Shaping a nanobody against a Campylobacter RelE/ParE toxin

The target is a type II toxin-antitoxin system toxin of the RelE/ParE family, from an unclassified Campylobacter. Every structure and outcome here is a model prediction, and experiments might show something different.

Target sequence: MRKITYNSRFESEILGIVEFIARRDGFARAEKLYNEIYAKIAKIPYMPFAYRLDPMANDKNTRDLIYKGFVVPFYISSDKIEILGIYKANLWSGGQNYDMP

Starting nanobody: EVKLVESGGGLVQPGGSLRLSCAASGSISRIGPMGWYRQTPGKQRDLVADITSKGDTIYGDSVKGRFTISRDNTKNTVYLQMNSLKPEDTAVYYCYGFFLYSGGYWGQGTQVTVSS

Numbering runs sequentially along each chain, without an antibody scheme. The nanobody starts out against a mostly helical face of the target. In CDR1, R30 forms a salt bridge with target E11, and P33 rests on target V18 and E19. CDR2 meets target E19 and R23. In CDR3, F98 lies among target L15, V18, F27 and Y34, while L100 and Y101 reach target E11 and nearby aromatic rings. Binder Y37, Y96 and W106 gather around target F27.

What happens when CDR1 takes the change P33I? Predicted affinity rises. The proline touched target V18 and E19, and the isoleucine keeps only E19. Binder Y37 loses a hydrogen bond to the backbone of target F27, but binder D50 gains a salt bridge, and D56 a backbone hydrogen bond, with target R23. Replacing the rigid proline may let the loops settle differently. This variant becomes the running best.

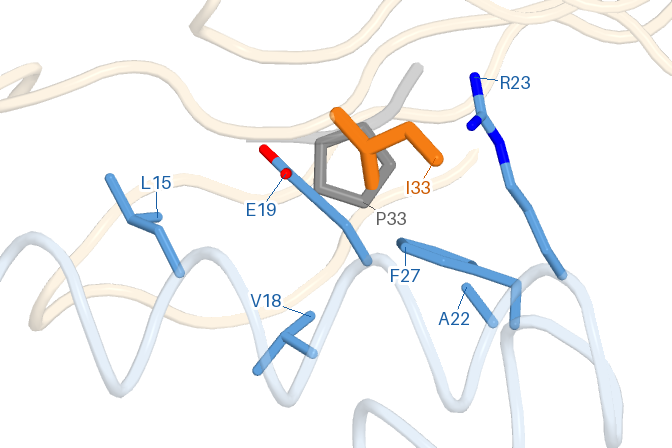
P33I near target V18, E19 and F27, with the old side chain gray, the new one orange and target residues blue. Throughout, dashed lines are the polar contacts of just the one model drawn; only those that persist from model to model count as bonds in the text.

What about D56I in CDR2 together with F98S in CDR3? The variant is far less likely to bind, by the model, which cannot place it reliably. D56 paired with target R23, and F98 covered target L15, V18, F27 and Y34. Losing either the charge or the large ring could be responsible.

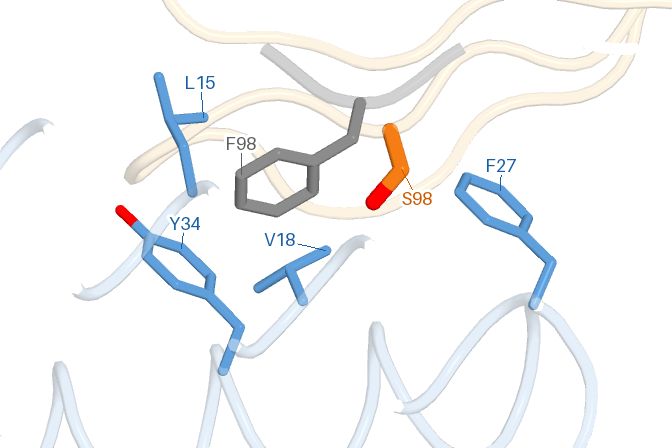
F98S, laid onto the earlier design's pose, with target L15, V18, F27 and Y34.

How does the binder fare with R30I in CDR1 and I58N in CDR2? It is predicted to bind more tightly. Position 30 gives up a salt bridge to target E11, a hydrogen bond to S12 and contact with L15, and simply leans on E11. N58 stays against target R23. Binder I33 now reaches target F27, and binder L100 reaches target I14, so added nonpolar contact may outweigh the lost bonds. Both changes are carried forward.

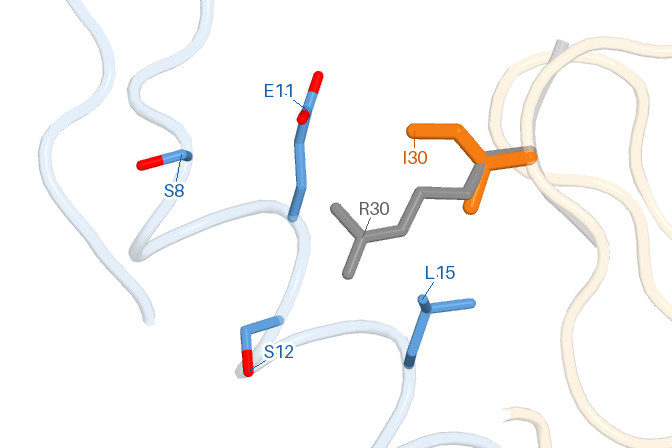
R30I beside target E11, S12 and L15.

Is there a place for G104E in CDR3? Predicted affinity falls. The glycine only grazed target F27 and E31, whereas the glutamate presses against E31. The neighboring negative charges probably repel, and the change is dropped.

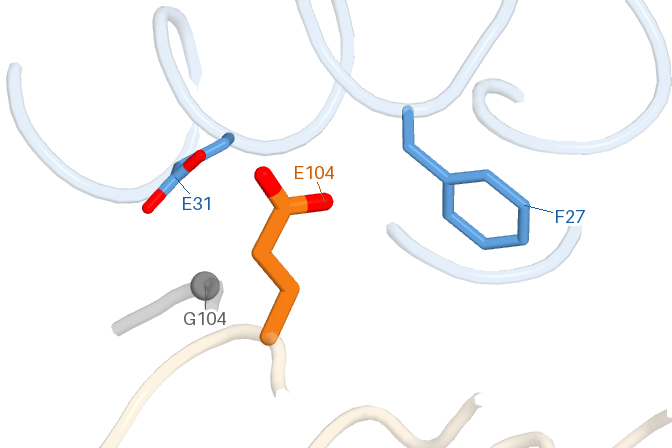
G104E with target F27 and E31.

What do Y96Q and G103E do to CDR3? This variant is predicted to bind more weakly. Q96 still touches target F27, though without a ring, and binder W106 loses its contact there. Position 103 goes from brushing target Y34 and N35 to brushing E31. Poorer cover of F27 or an acid near E31 could each explain the result.

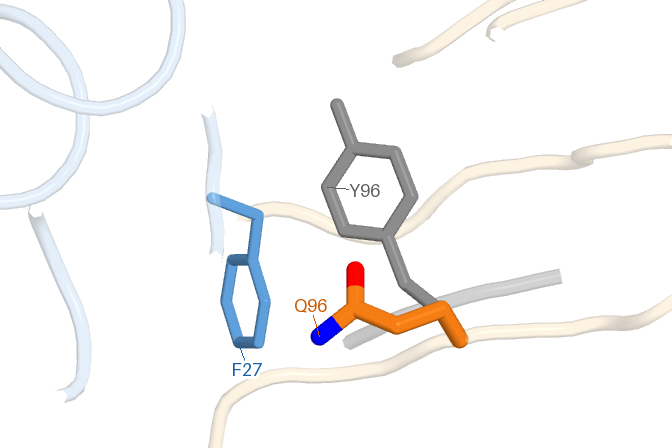
Y96Q next to target F27.

Suppose the changes are S53L in CDR2 and Y96K in CDR3? The design is less likely to bind, by the model. Position 53 stays at the fringe, near target L15. K96 keeps contact with target F27 and adds a salt bridge to E31, but binder W106 leaves F27, and binder L100 trades target I14 and Y34 for L15. The new bridge seems not to repay the lost packing.

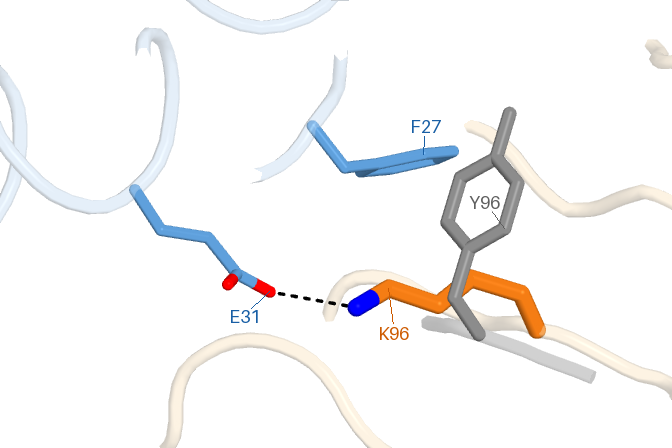
Y96K with target F27 and E31.

What follows from D50L in CDR2 with Y101R in CDR3? Predicted affinity falls sharply, and no dependable binding arrangement emerges. D50 had a salt bridge to target R23. Y101 lay against target Y6, E11 and Y38, with a hydrogen bond to E11 and a backbone one to Y34. The effects of the two changes cannot be separated here.

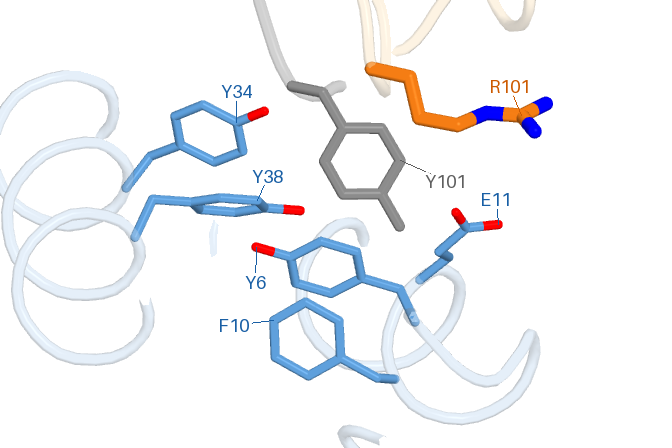
Y101R among target Y6, E11, Y34 and Y38.

Does F99I, in CDR3, make a difference? The variant is predicted to bind more tightly and becomes the running best. Neither side chain keeps a steady hold on the target, so the contacts do not explain the gain. An effect on the loop's shape is one possibility.

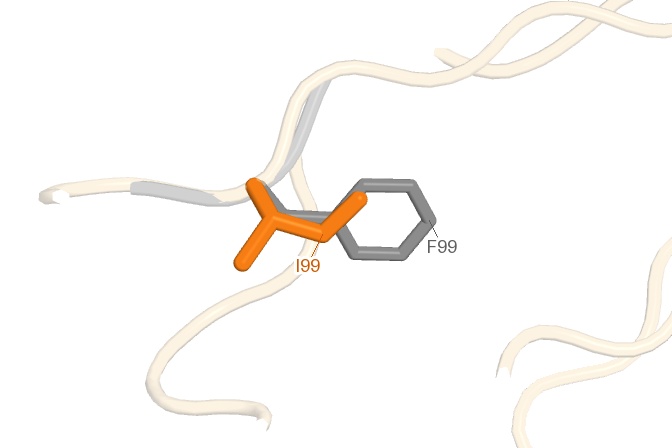
F99I, with no target residue close enough to be drawn.

Where do D56G in CDR2 and F98V in CDR3 lead? They make the design much less likely to bind, by the model. G56 keeps the backbone hydrogen bond to target R23 but loses the salt bridge. V98 still meets target V18, F27 and Y34, yet falls short of L15. New backbone hydrogen bonds from CDR3 to target Y34 and Y38 apparently cannot compensate.

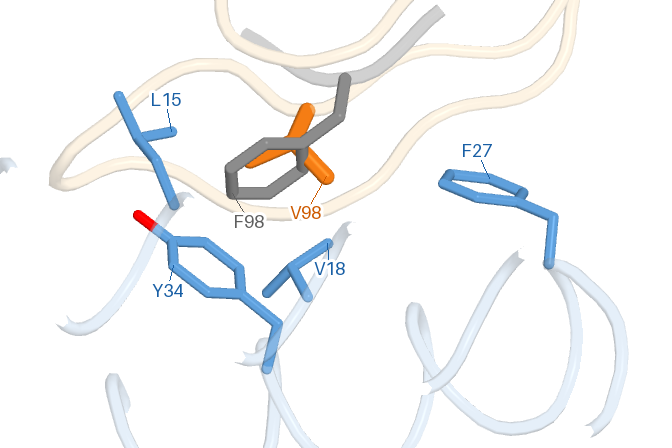
F98V with target L15, V18, F27 and Y34.

How about L100I and G104T, both in CDR3? Predicted affinity drops steeply. Isoleucine keeps the leucine's contacts with target E11 and I14 but loses Y34. T104 moves in against target F27 and hydrogen-bonds to E31, while binder I33 slips off F27. Both new side chains branch close to the backbone, which may suit this loop poorly.

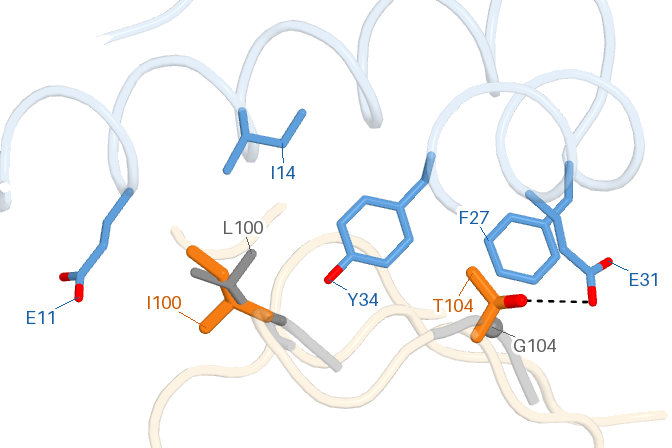
L100I and G104T with target E11, I14, F27, E31 and Y34.

What does Y101K do by itself? The binder is predicted to bind far more weakly. Lysine forms a salt bridge with target E11 and keeps the backbone hydrogen bond to Y34, but the tyrosine's contacts with target Y6 and Y38 disappear. With only one change made, the inference is firmer: a complementary charge does not replace this ring.

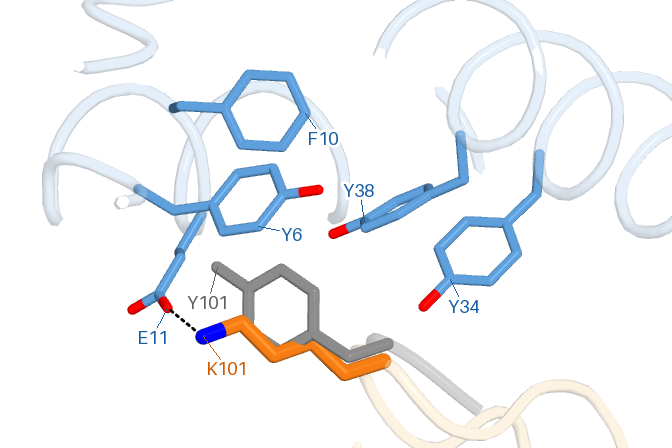
Y101K among target Y6, E11, Y34 and Y38.

And if CDR3 takes F98I with G103Y? Binding becomes far less likely, by the model. Like valine, isoleucine at 98 retains target V18, F27 and Y34 and misses L15. Y103 settles against target N35, which the glycine only skimmed, while binder I33 loses target F27. The site at 98 may need a broad ring, although bulk at 103 could also hurt.

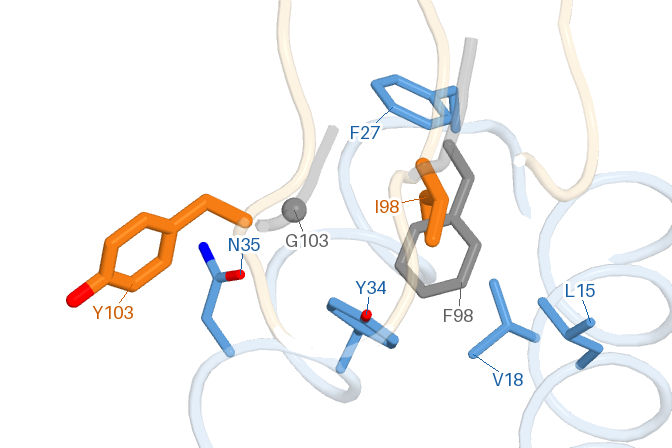
F98I and G103Y with target L15, V18, F27, Y34 and N35.

What comes of I31V in CDR1 and Y96F in CDR3? Predicted affinity rises, and this is the new running best. Position 31 has no lasting target contact before or after. F96 keeps a ring against target F27 while shedding the hydroxyl, which plausibly suits that nonpolar neighbor. Binder W106 gains a hydrogen bond to target E31, though binder S53 loses its bonds to target E19. Neither change can take the credit alone.

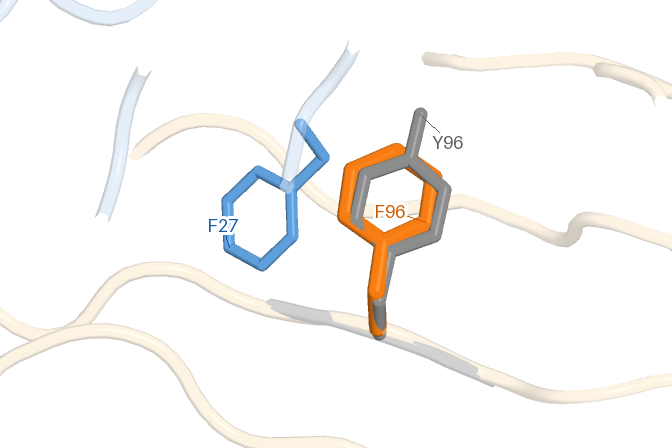
Y96F next to target F27.

How does CDR3 respond to L100R with Y101D? The variant is predicted to bind much more weakly. L100 rested on target E11 and Y34, but arginine finds no steady partner. D101 forfeits the tyrosine's packing and hydrogen bonds and puts a negative charge near target E11, probably adding repulsion.

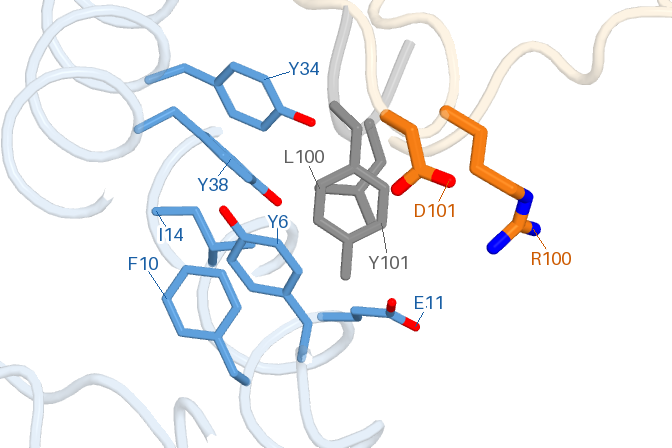
L100R and Y101D with target Y6, E11, I14, Y34 and Y38.

What if Y101R is paired with G103L? Predicted affinity falls a long way. Arginine touches target Y6 and forms a salt bridge with E11, but loses Y38 and the backbone bond to Y34. L103 lies against target N35, and binder F98 comes away from target L15. This resembles the lysine result, though L103 may contribute.

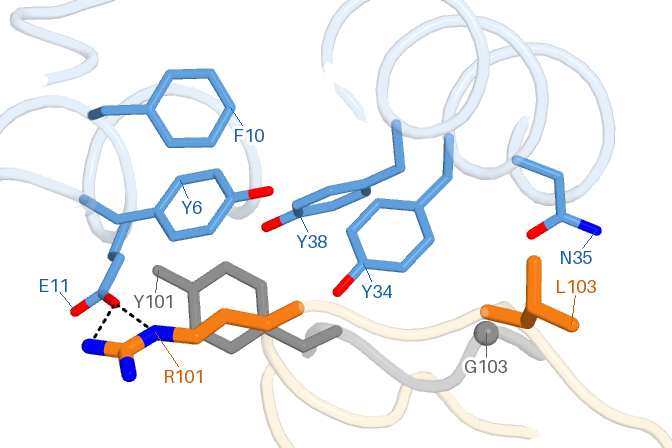
Y101R and G103L with target Y6, E11, Y34, N35 and Y38.

What about L100I with G103L, leaving Y101 in place? The design is far less likely to bind, by the model. I100 keeps target E11 and again loses Y34, while L103 meets target N35. Binder F98 shifts from target L15 toward A30 and E31, suggesting that the loop sits differently.

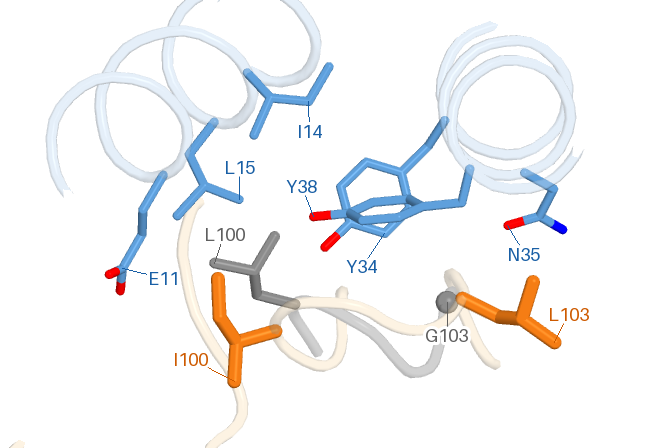
L100I and G103L with target E11, L15, Y34 and N35.

How does the single change Y101V turn out? It is predicted to weaken binding greatly. Valine preserves the backbone hydrogen bond to target Y34, but loses the contacts with Y6 and Y38 and the hydrogen bond to E11. A small nonpolar side chain appears unable to span this site.

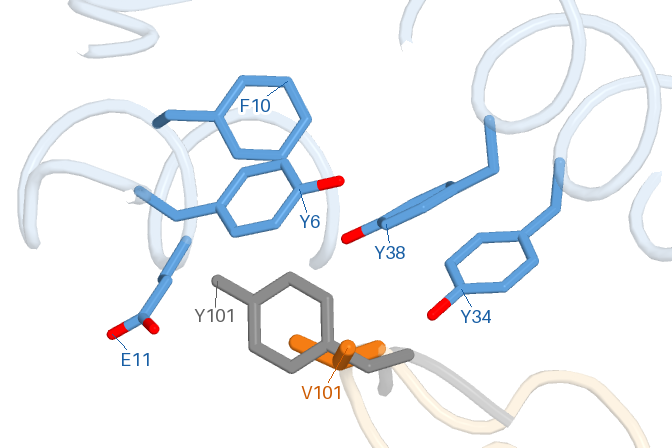
Y101V among target Y6, E11, Y34 and Y38.

Back in CDR1, what is the effect of I33K? Predicted affinity falls sharply, and the model finds no trustworthy placement. Isoleucine lay against target E19 and F27. Lysine might in principle pair with E19, but a charge close to F27 and the positive target R23 is plausibly costly.

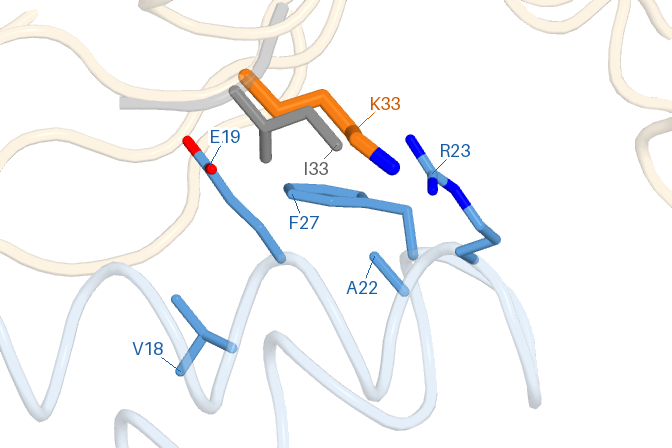
I33K with target V18, E19, R23 and F27.

What does D50Q do in CDR2? The variant is predicted to bind more weakly. Aspartate formed a salt bridge with target R23, whereas neutral glutamine only grazes A22 and R23. Binder D56 also loses its bonds to R23, suggesting that the two acids hold this arginine together.

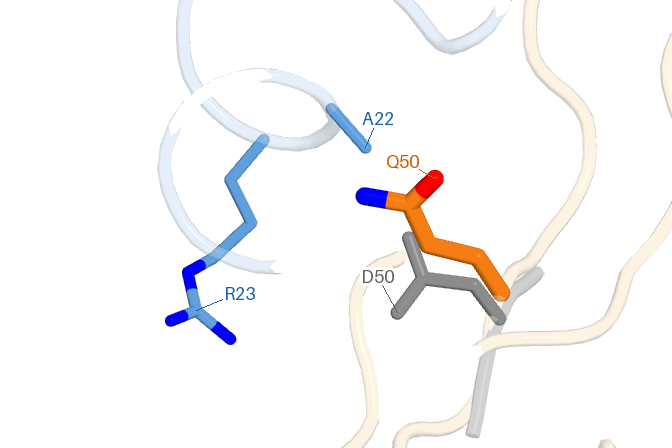
D50Q beside target A22 and R23.

The best design overall carries R30I, I31V, P33I, I58N, Y96F and F99I. It is predicted to bind far more tightly than the start, with a confidently modelled interface.

Final nanobody: EVKLVESGGGLVQPGGSLRLSCAASGSISIVGIMGWYRQTPGKQRDLVADITSKGDTNYGDSVKGRFTISRDNTKNTVYLQMNSLKPEDTAVYYCFGFILYSGGYWGQGTQVTVSS

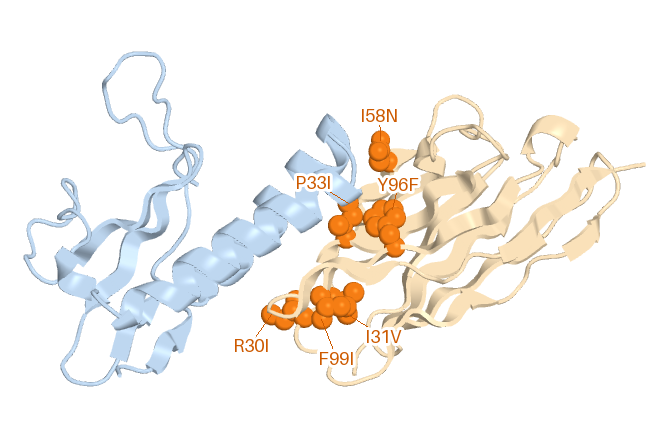
The final complex, with the target pale blue, the binder pale orange and side chains that differ from the start as orange spheres.

So what does this target want from a binder? The predictions favor tyrosine at 101, which spans target Y6 and Y38 and hydrogen-bonds to E11. They favor isoleucine at 33 against target E19 and F27, and aspartate at 50 facing target R23. With less certainty, because these positions changed only in pairs, they favor aspartate at 56, leucine at 100 against target Y34, phenylalanine at 98 across target L15, V18, F27 and Y34, and a ring at 96 joining binder Y37 and W106 around F27.

The predictions argue against lysine at 33, an acid near target E31, and trading interface rings for charged or smaller side chains, even when a salt bridge results. At binder positions 103 and 104, they favor keeping glycine.